# Holding an Exposed Strand: A Binder Against Ureidoglycolate Lyase

How does a small protein grip a strand whose side chains are greasy at one step and charged at the next? Oily groups there want oily partners, charges want their opposites, and the strand's backbone needs its hydrogen bonds met. The target is ureidoglycolate lyase from Rhodospirillales bacterium, perhaps one domain of it. Every structure and every outcome below is computed; none has been measured.

Target sequence: MSLNWEPLSRENFANFGDVIEVGAGTRVLINDGTTVRHDDLANVDVAQDGGRPVVSIFESSPFDFPLQITMLERHPKGSQAFIPLDDHPYFVVVAPRGESVSPEDMKIFLATGKQGVNYPKGIWHHPVIVMNPMNFLVIDRSEAETNCDLFHFPKSGDPLVLERP

Starting binder, 90 residues: SDVDQVVIRFGDGRAMRLFFAGMSPEEKAEIIAETVQRRLRANDGTLEVRLRLGDGEEHTFRVGADEESQRELLEELLEALEEAEERRRR

Predicted starting complex, target first:
């Protein structure tokens, strides 16, 4: 089954998480008028069970296409934000909270290299899917042994296939 | 629901919960074995693995990176998952 996607926007992503981009959030003029602050774009929620925020860089390698989506992951104890450091489009794959994922509830968005995303705790997501090598600034929770759940789609169902955009 | 849950605890303190929908014991065993293999690459050497199945039964394995250890893990996982599946049907 070929999967459909739509361009990422704050409106169409609202049920899944935050979009981090210029123009989102409240605009505030600061530093004597030399700076526009686009304020409060994402809730970094990592303190549960003694967690602390951690900043990392992920070096993402491109996937082979067509790509079969076989699993999603979630982080029950912490949010995870991805901010591209390179200006290339990439796919964001998400599904609502729950003990399982139905393929019809999975949503796919094509983000620009000027749009980041933040996943709240428990939102199902795929690792970012890049078509070119791409670095991301990542803000998530300090290492937690019990902060990674994986859901695997059944092999007997129709393959969930994502084509190159 | 037909969602089965397995908890994997590694001797290095890491743990994962895997959710399976509509999978055979063979498919689950393969996915669990692949998950363990990926963790072994991160730790170099051998790793203790504790598996808690959906019915609450626990199994402990000591797994190395060599092919014989991986083959033994897969065989033991399959046996445990098949027994758990039989218990669920009763």
């Amino acid at each position: 089954m070929s999967l459909n996607w739509e361009p990422l926007s704050r409106e169409n992503f609202a049920n899944f998480g935050d979009v981090i981009e210029v123009g989102a959030g409240t605009r505030v003029l600061i530093n004597d008028g030399t700076t526009v602050r686009h304020d409060d774009l994402a809730n970094v929620d990592v303190a549960q069970d003694g967690g602390r925020p951690v900043v990392s860089i992920f070096e993402s390698s491109p996937f082979d296409f067509p790509l079969q989506i076989t699993m999603l992951e979630r982080h029950p104890k912490g949010s995870q934000a991805f901010i591209p450091l390179d200006d290339h489009p990439y796919f964001v794959v998400v599904a609502p909270r729950g003990e399982s994922v139905s393929p019809e509830d999975m949503k796919i968005f094509l983000a620009t290299g000027k749009q980041g995303v933040n996943y709240p705790k428990g939102i199902w997501h795929h690792p970012v899917i890049v078509m070119n090598p791409m670095n991301f600034l990542v803000i998530d929770r300090s290492e937690a042994e019990t902060n990674c759940d994986l859901f695997h789609f059944p092999k007997s169902g129709d393959p969930l296939v994502l084509e190159r955009p | 629901s037909d969602v089965d849950q397995v908890v994997i605890r590694f001797g290095d303190g890491r743990a994962m919960r895997l959710f399976f929908a509509g999978m055979s014991p063979e498919e689950k065993a393969e996915i669990i074995a692949e998950t363990v293999q990926r963790r072994l690459r991160a730790n170099d050497g051998t790793l203790e693995v504790r598996l808690r199945l959906g019915d609450g039964e626990e199994h402990t394995f000591r797994v190395g990176a060599d092919e014989e250890s991986q083959r033994e893990l897969l065989e033991e996982l399959l046996e445990a998952l098949e027994e758990a599946e039989e218990r669920r049907r009763r």

In the starting model, the binder's second strand pairs with target residues Cys148 to His152. Binder Arg17 forms a salt bridge with target Asp149, and Phe19 lies against target Trp124 and Phe151. A loop then leads into helix 1, which faces target His152 and Lys155. This design is the first baseline.

## The helix facing Lys155

Binder Glu30, on helix 1, forms a salt bridge with target Lys155. If p.Glu30Trp puts a large aromatic ring there, is the candidate better, worse or a tie? A tie, by prediction, so the baseline stays. The salt bridge goes and Trp30 finds no lasting partner on the target. Perhaps that exposed ionic pair was adding little.

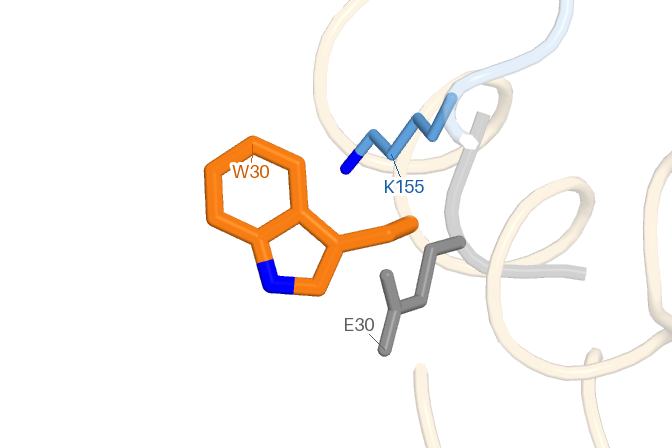
Close-up of p.Glu30Trp, with the old side chain in gray, the new one in orange and target Lys155 in blue. The close-ups each come from a single predicted structure, whose polar contacts are dashed; the text goes by what most predictions agree on, which may be fewer bonds.

Farther along the helix, binder Leu40 touches nothing on the target. Does p.Leu40Asn raise, lower or preserve binding? It is predicted to preserve it, and the baseline is unchanged. Asn40 makes no contact either, so a swap here probably has little to act on directly.

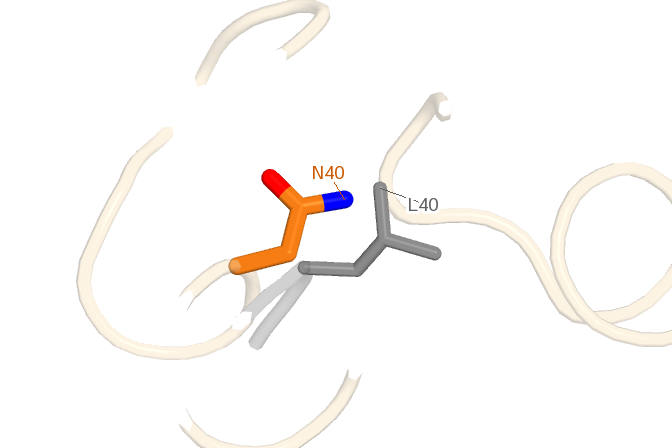
Close-up of p.Leu40Asn, where no target residue is close enough to be drawn.

## The pairing strand

Binder Phe19 sits mid-strand, against target Trp124, Asp149 and Phe151. Trim it with p.Phe19Leu: stronger binder, weaker binder, or no change? Stronger binder, the model predicts, and Leu19 joins the baseline. Leu19 still meets Trp124 and Phe151 but loses Asp149 and one of two backbone pairings, so the contacts don't explain the gain. A smaller oily side chain may simply fit this patch more easily.

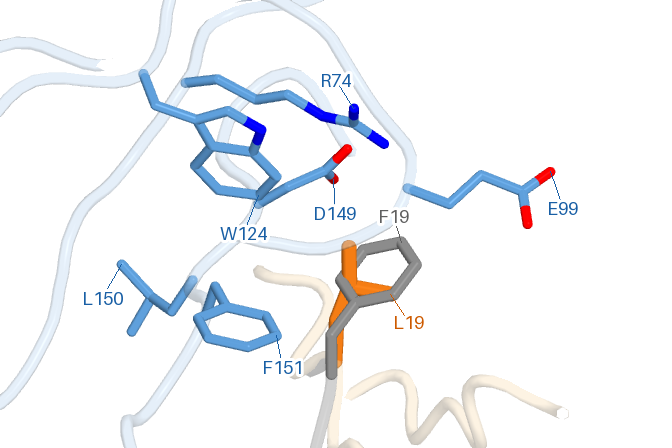
Close-up of p.Phe19Leu with target Arg74, Glu99, Trp124, Asp149, Leu150 and Phe151.

Now take p.Met16Asn + p.Glu30Asn, one swap on the strand and one on the helix. Is this candidate a stronger or weaker binder than the baseline? Weaker, by prediction, and it is set aside. Met16 rests on target Cys148, while Asn16 lies against Leu150; Glu30's salt bridge with Lys155 disappears, as does binder Arg9's with target Glu145. A polar amide is probably a poor match for Leu150, though the pair doesn't show which swap costs more.

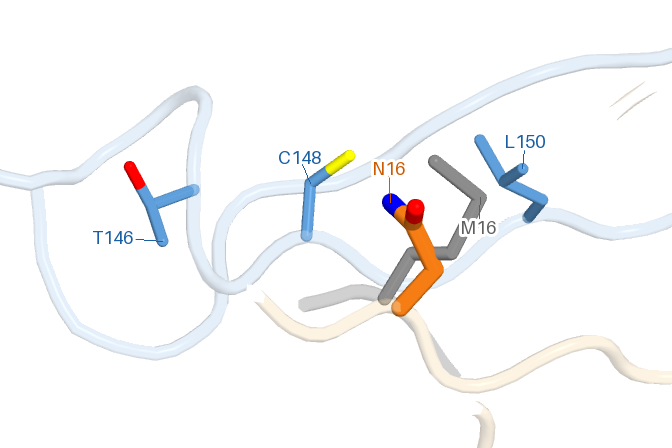
Close-up of p.Met16Asn with target Thr146, Cys148 and Leu150.

## The loop and the start of helix 1

Binder Met23, in the loop, covers target His152 and Pro154, and Glu27 lies near Lys155 and Ser156. Can we order p.Met23Trp + p.Glu27Ser without worrying about losing binding? No, binding is predicted to drop, and the baseline holds. Yet Trp23 reaches more of the target, adding Phe153 and Lys155, and Ser27 still touches Lys155. One possible cost is the negative charge lost beside that lysine.

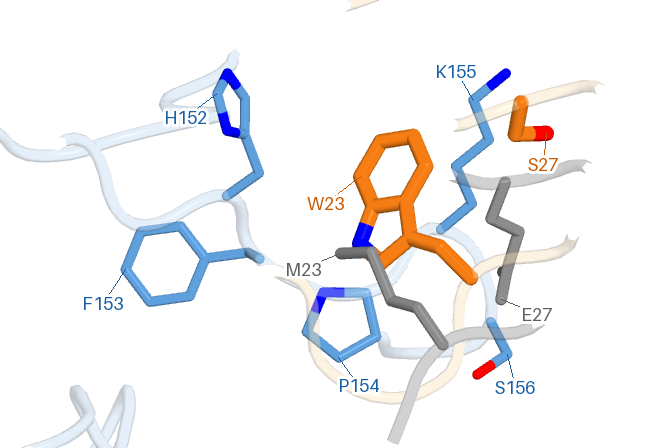
Close-up of p.Met23Trp + p.Glu27Ser with target His152, Phe153, Pro154, Lys155 and Ser156.

What if position 27 becomes oily while the neighboring loop gains a ring, as in p.Ala21Tyr + p.Glu27Leu: better, worse or a tie? Worse, the prediction says, so neither swap is kept. Tyr21 stays against target Phe151, as Ala21 did, and Leu27 rests on Lys155. Here too an acid near Lys155 has gone, which may matter, but the two effects can't be separated.

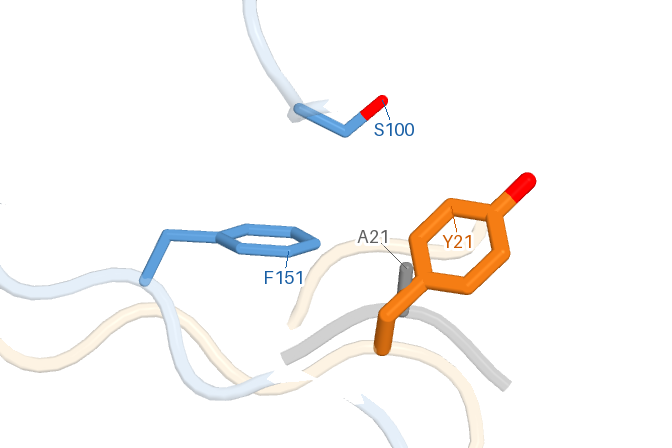
Close-up of p.Ala21Tyr with target Ser100 and Phe151.

## Along the strand again

Return to binder Met16, beside target Cys148. Does p.Met16Val raise, lower or preserve binding? Preserve it, by prediction, and Met16 remains in the baseline. Val16 touches both Cys148 and Leu150. It is shorter but still oily, which seems to be enough here.

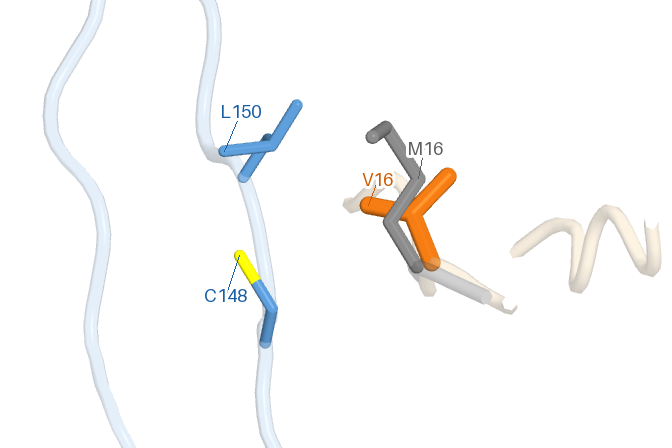
Close-up of p.Met16Val with target Cys148 and Leu150.

Two binder arginines face target acids: Arg9 pairs with Glu145, and Arg17 with Asp149. With p.Arg9Asn + p.Arg17His, do we have a stronger binder, a weaker binder, or no change? A much weaker binder is predicted, and the baseline stands. The model no longer places the binder reliably on this site, so there are no new contacts to read. Giving up two firm positive charges opposite acids is a likely reason.

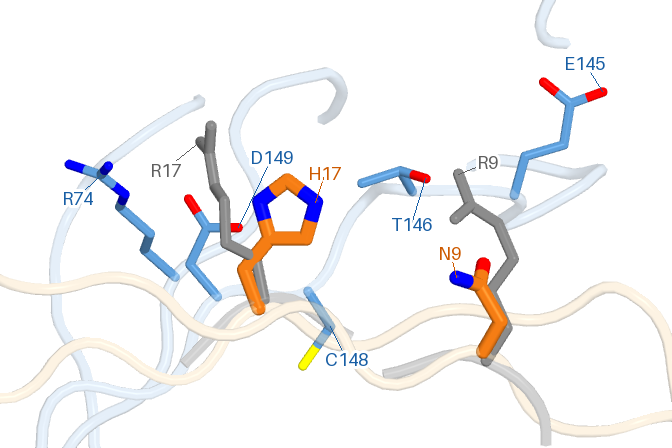
Close-up of p.Arg17His + p.Arg9Asn with target Arg74, Glu145, Thr146, Cys148 and Asp149.

Suppose position 17 becomes aromatic and position 19 small and polar: p.Arg17Tyr + p.Leu19Ser. Stronger or weaker than the baseline? Far weaker, by prediction, so both arginine and leucine stay. Once more the model finds no dependable placement. The candidate gives up Arg17's charge opposite Asp149 and Leu19's oily surface against Trp124 and Phe151; either loss could hurt, and the pair doesn't divide the blame.

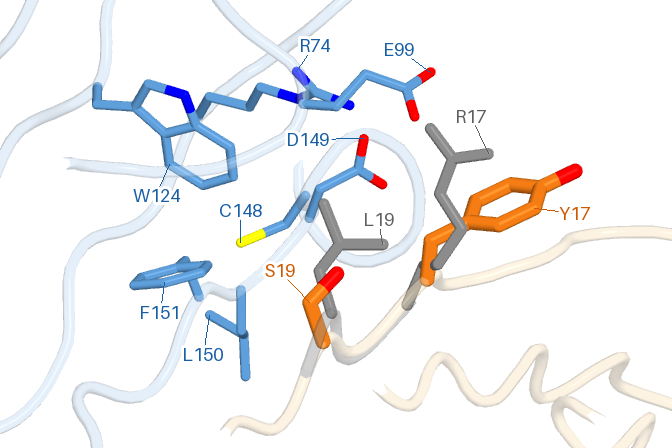
Close-up of p.Leu19Ser + p.Arg17Tyr with target Arg74, Glu99, Trp124, Cys148, Asp149, Leu150 and Phe151.

Binder Leu18 lies against target Leu150 and His152. Could we order p.Met16Gln + p.Leu18Met and expect binding to hold? No, it is predicted to fall, and the baseline is untouched. Gln16 only grazes Cys148 and Leu150, and Met18 has an equally light touch on Leu150 and His152. Gln16's polarity may suit its oily neighbors poorly, but Met18's share is unknown.

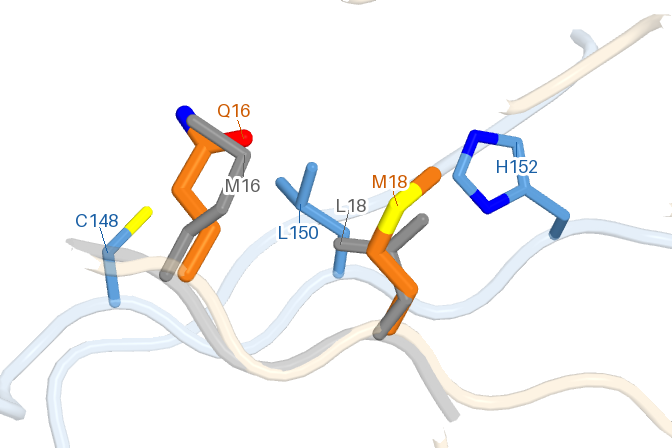
Close-up of p.Met16Gln + p.Leu18Met with target Cys148, Leu150 and His152.

## From the strand to the helix

Binder Val3, in a loop near the start of the chain, lightly touches target Glu99 and Ser100. Combine p.Val3Ile + p.Leu19Tyr: better, worse or a tie? Worse, by prediction, and the baseline keeps Val3 and Leu19. That may surprise you, because Tyr19 gains a hydrogen bond to target Arg74, contact with Asp149 and backbone pairing with His152, while Ile3 rests on Ser100. The contacts don't explain this loss.

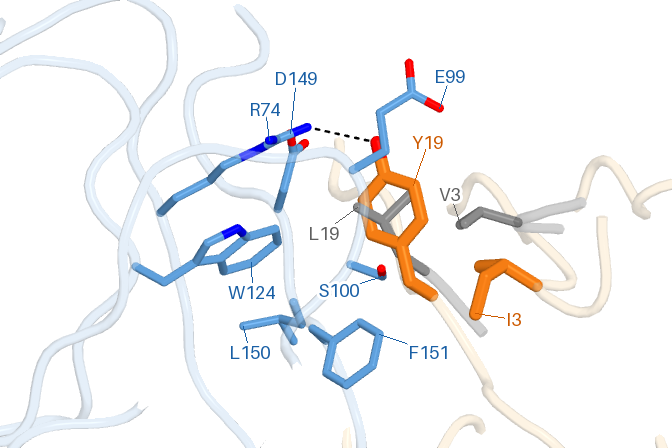
Close-up of p.Leu19Tyr + p.Val3Ile with target Arg74, Glu99, Ser100, Trp124, Asp149, Leu150 and Phe151.

Binder Ile31, on helix 1, lies against target His152. Does p.Arg9Asn + p.Ile31Thr raise, lower or preserve binding? Lower it, the model predicts, so the baseline remains. Thr31 keeps His152, and binder Glu27 even gains a hydrogen bond to the backbone of Lys155. Asn9, however, has no lasting contact where Arg9 had its salt bridge with Glu145, and that lost charge pair is a plausible cause.

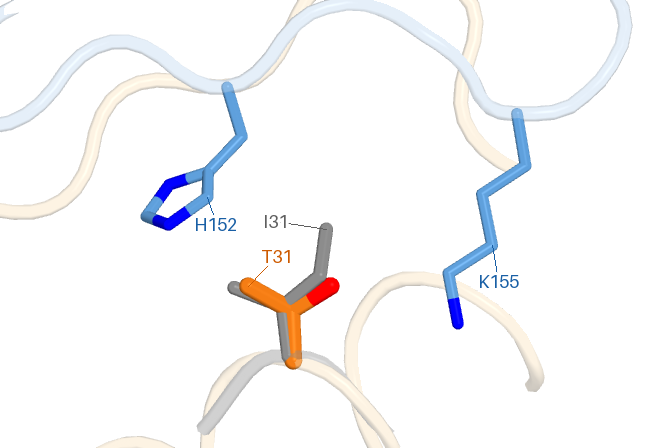
Close-up of p.Ile31Thr with target His152 and Lys155.

Binder Glu34 brushes target Lys155. Reverse its charge with p.Glu34Arg: stronger binder, weaker binder, or no change? Weaker binder, by prediction, and Glu34 stays in the baseline. Arg34 settles against nothing on the target. With a single swap the inference is cleaner: a positive charge is unwelcome near a lysine.

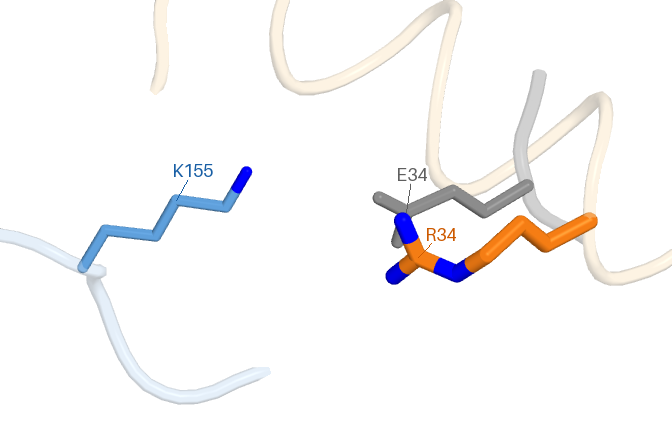
Close-up of p.Glu34Arg with target Lys155.

Can an oily, flexible side chain stand in for Arg17 while the loop takes on a charge? Against the baseline, is p.Arg17Met + p.Ala21Arg stronger or weaker? Far weaker, the prediction says, and both swaps are dropped. Again there is no trustworthy placement. Met17 can't offer a charge to Asp149, which may be the trouble, although Arg21 in place of a small residue beside Phe151 could also contribute.

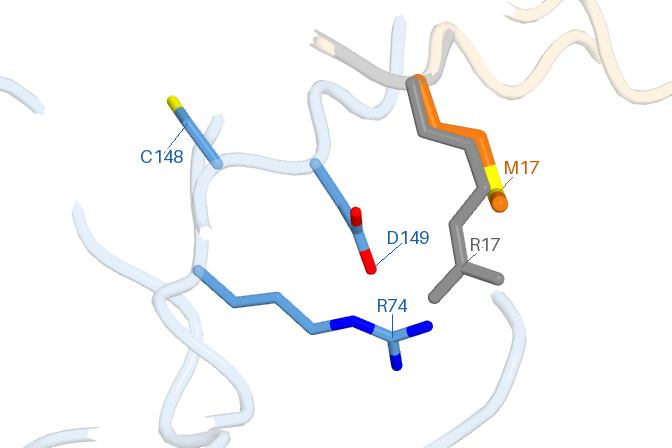
Close-up of p.Arg17Met with target Arg74, Cys148 and Asp149.

What about making position 31 small and polar and position 34 aromatic? Can p.Ile31Ser + p.Glu34Trp be ordered without fear of losing binding? Yes, binding is predicted to hold steady, though the baseline doesn't change. Ser31 still meets His152, and Trp34 leaves Lys155 to join it there. That aromatic contact may offset the missing acid.

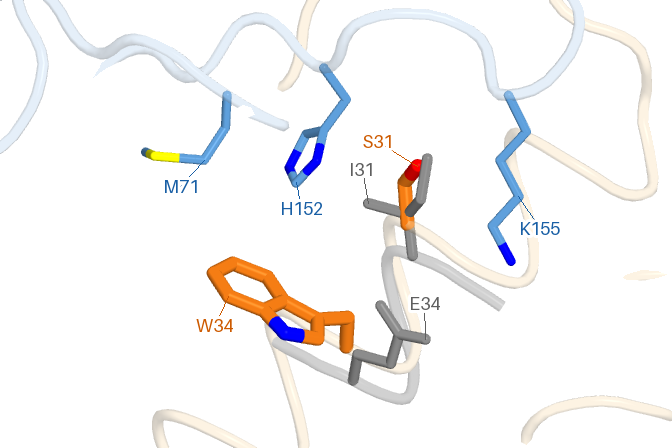
Close-up of p.Ile31Ser + p.Glu34Trp with target Met71, His152 and Lys155.

## The turn into helix 1

Binder Gly22 and Ser24 flank Met23, and neither touches the target. Is p.Gly22Pro + p.Ser24Thr better, worse or a tie? Better, by prediction, and both swaps enter the baseline. Pro22 just reaches target Pro154; Thr24 reaches nothing. The neighbors change more: Ala21 pairs through its backbone with His152, and Glu27 hydrogen-bonds to Ser156, while Glu30 loses Lys155. Proline's stiffness may steady the loop, though Thr24's part is unresolved.

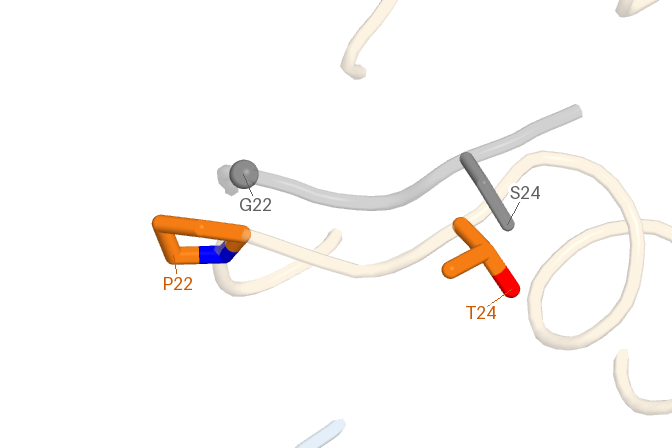
Close-up of p.Gly22Pro + p.Ser24Thr, where no target residue is close enough to be drawn.

On helix 1, binder Glu26 points at no target residue. Does p.Glu26Arg + p.Ile31Ala raise, lower or preserve binding? Raise it, the model predicts, and both swaps are carried forward. Arg26 still touches nothing, Ala31 keeps His152, and Met16 settles on Cys148. These contacts hardly explain the gain; a small side chain may be all that His152 needs.

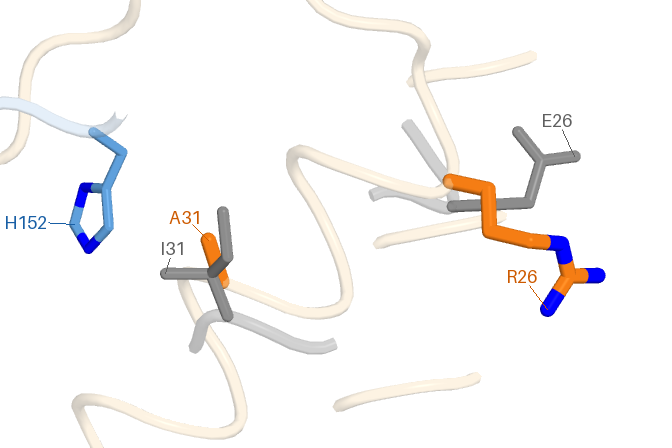
Close-up of p.Ile31Ala + p.Glu26Arg with target His152.

## What this target wants

The best design overall is this latest baseline, carrying p.Phe19Leu + p.Gly22Pro + p.Ser24Thr + p.Glu26Arg + p.Ile31Ala. It is predicted to bind far better than the start.

Final binder: SDVDQVVIRFGDGRAMRLLFAPMTPREKAEAIAETVQRRLRANDGTLEVRLRLGDGEEHTFRVGADEESQRELLEELLEALEEAEERRRR

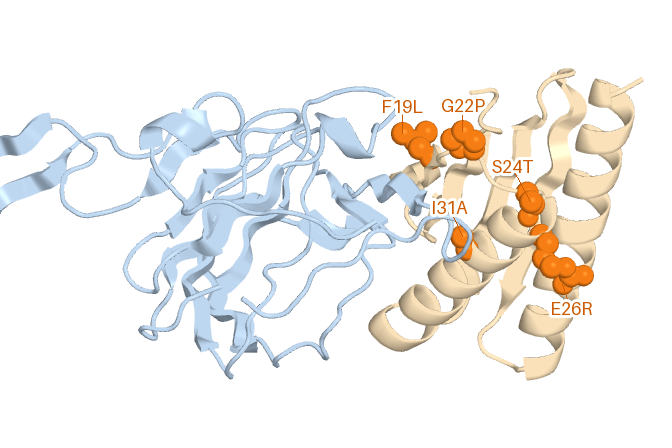
The whole final complex, target in pale blue and binder in pale orange, with side chains that differ from the start as orange spheres.

The predictions favor a binder strand that pairs with target Leu150 and His152 and keeps arginine at position 17, near Asp149. All three replacements there, His, Tyr and Met, fare far worse, though each has a companion swap. Arg9, opposite Glu145, also looks worth keeping, with the same caution.

At position 19, facing Trp124 and Phe151, leucine is favored over phenylalanine; tyrosine and serine do worse in pairs. Position 16 accepts methionine or valine beside Cys148 and Leu150, whereas the polar Asn and Gln appear only in losing pairs.

Near Lys155, avoid a positive charge at position 34. Glutamate is a sound choice there and at 27, where both replacements sit in weaker pairs. Glu30's salt bridge seems dispensable. Position 31 needs only a modest side chain against His152, and alanine serves in the best design. Proline at 22 with threonine at 24 is favored as a pair. Above all, don't just count contacts: several candidates gain them and are still predicted to bind less well.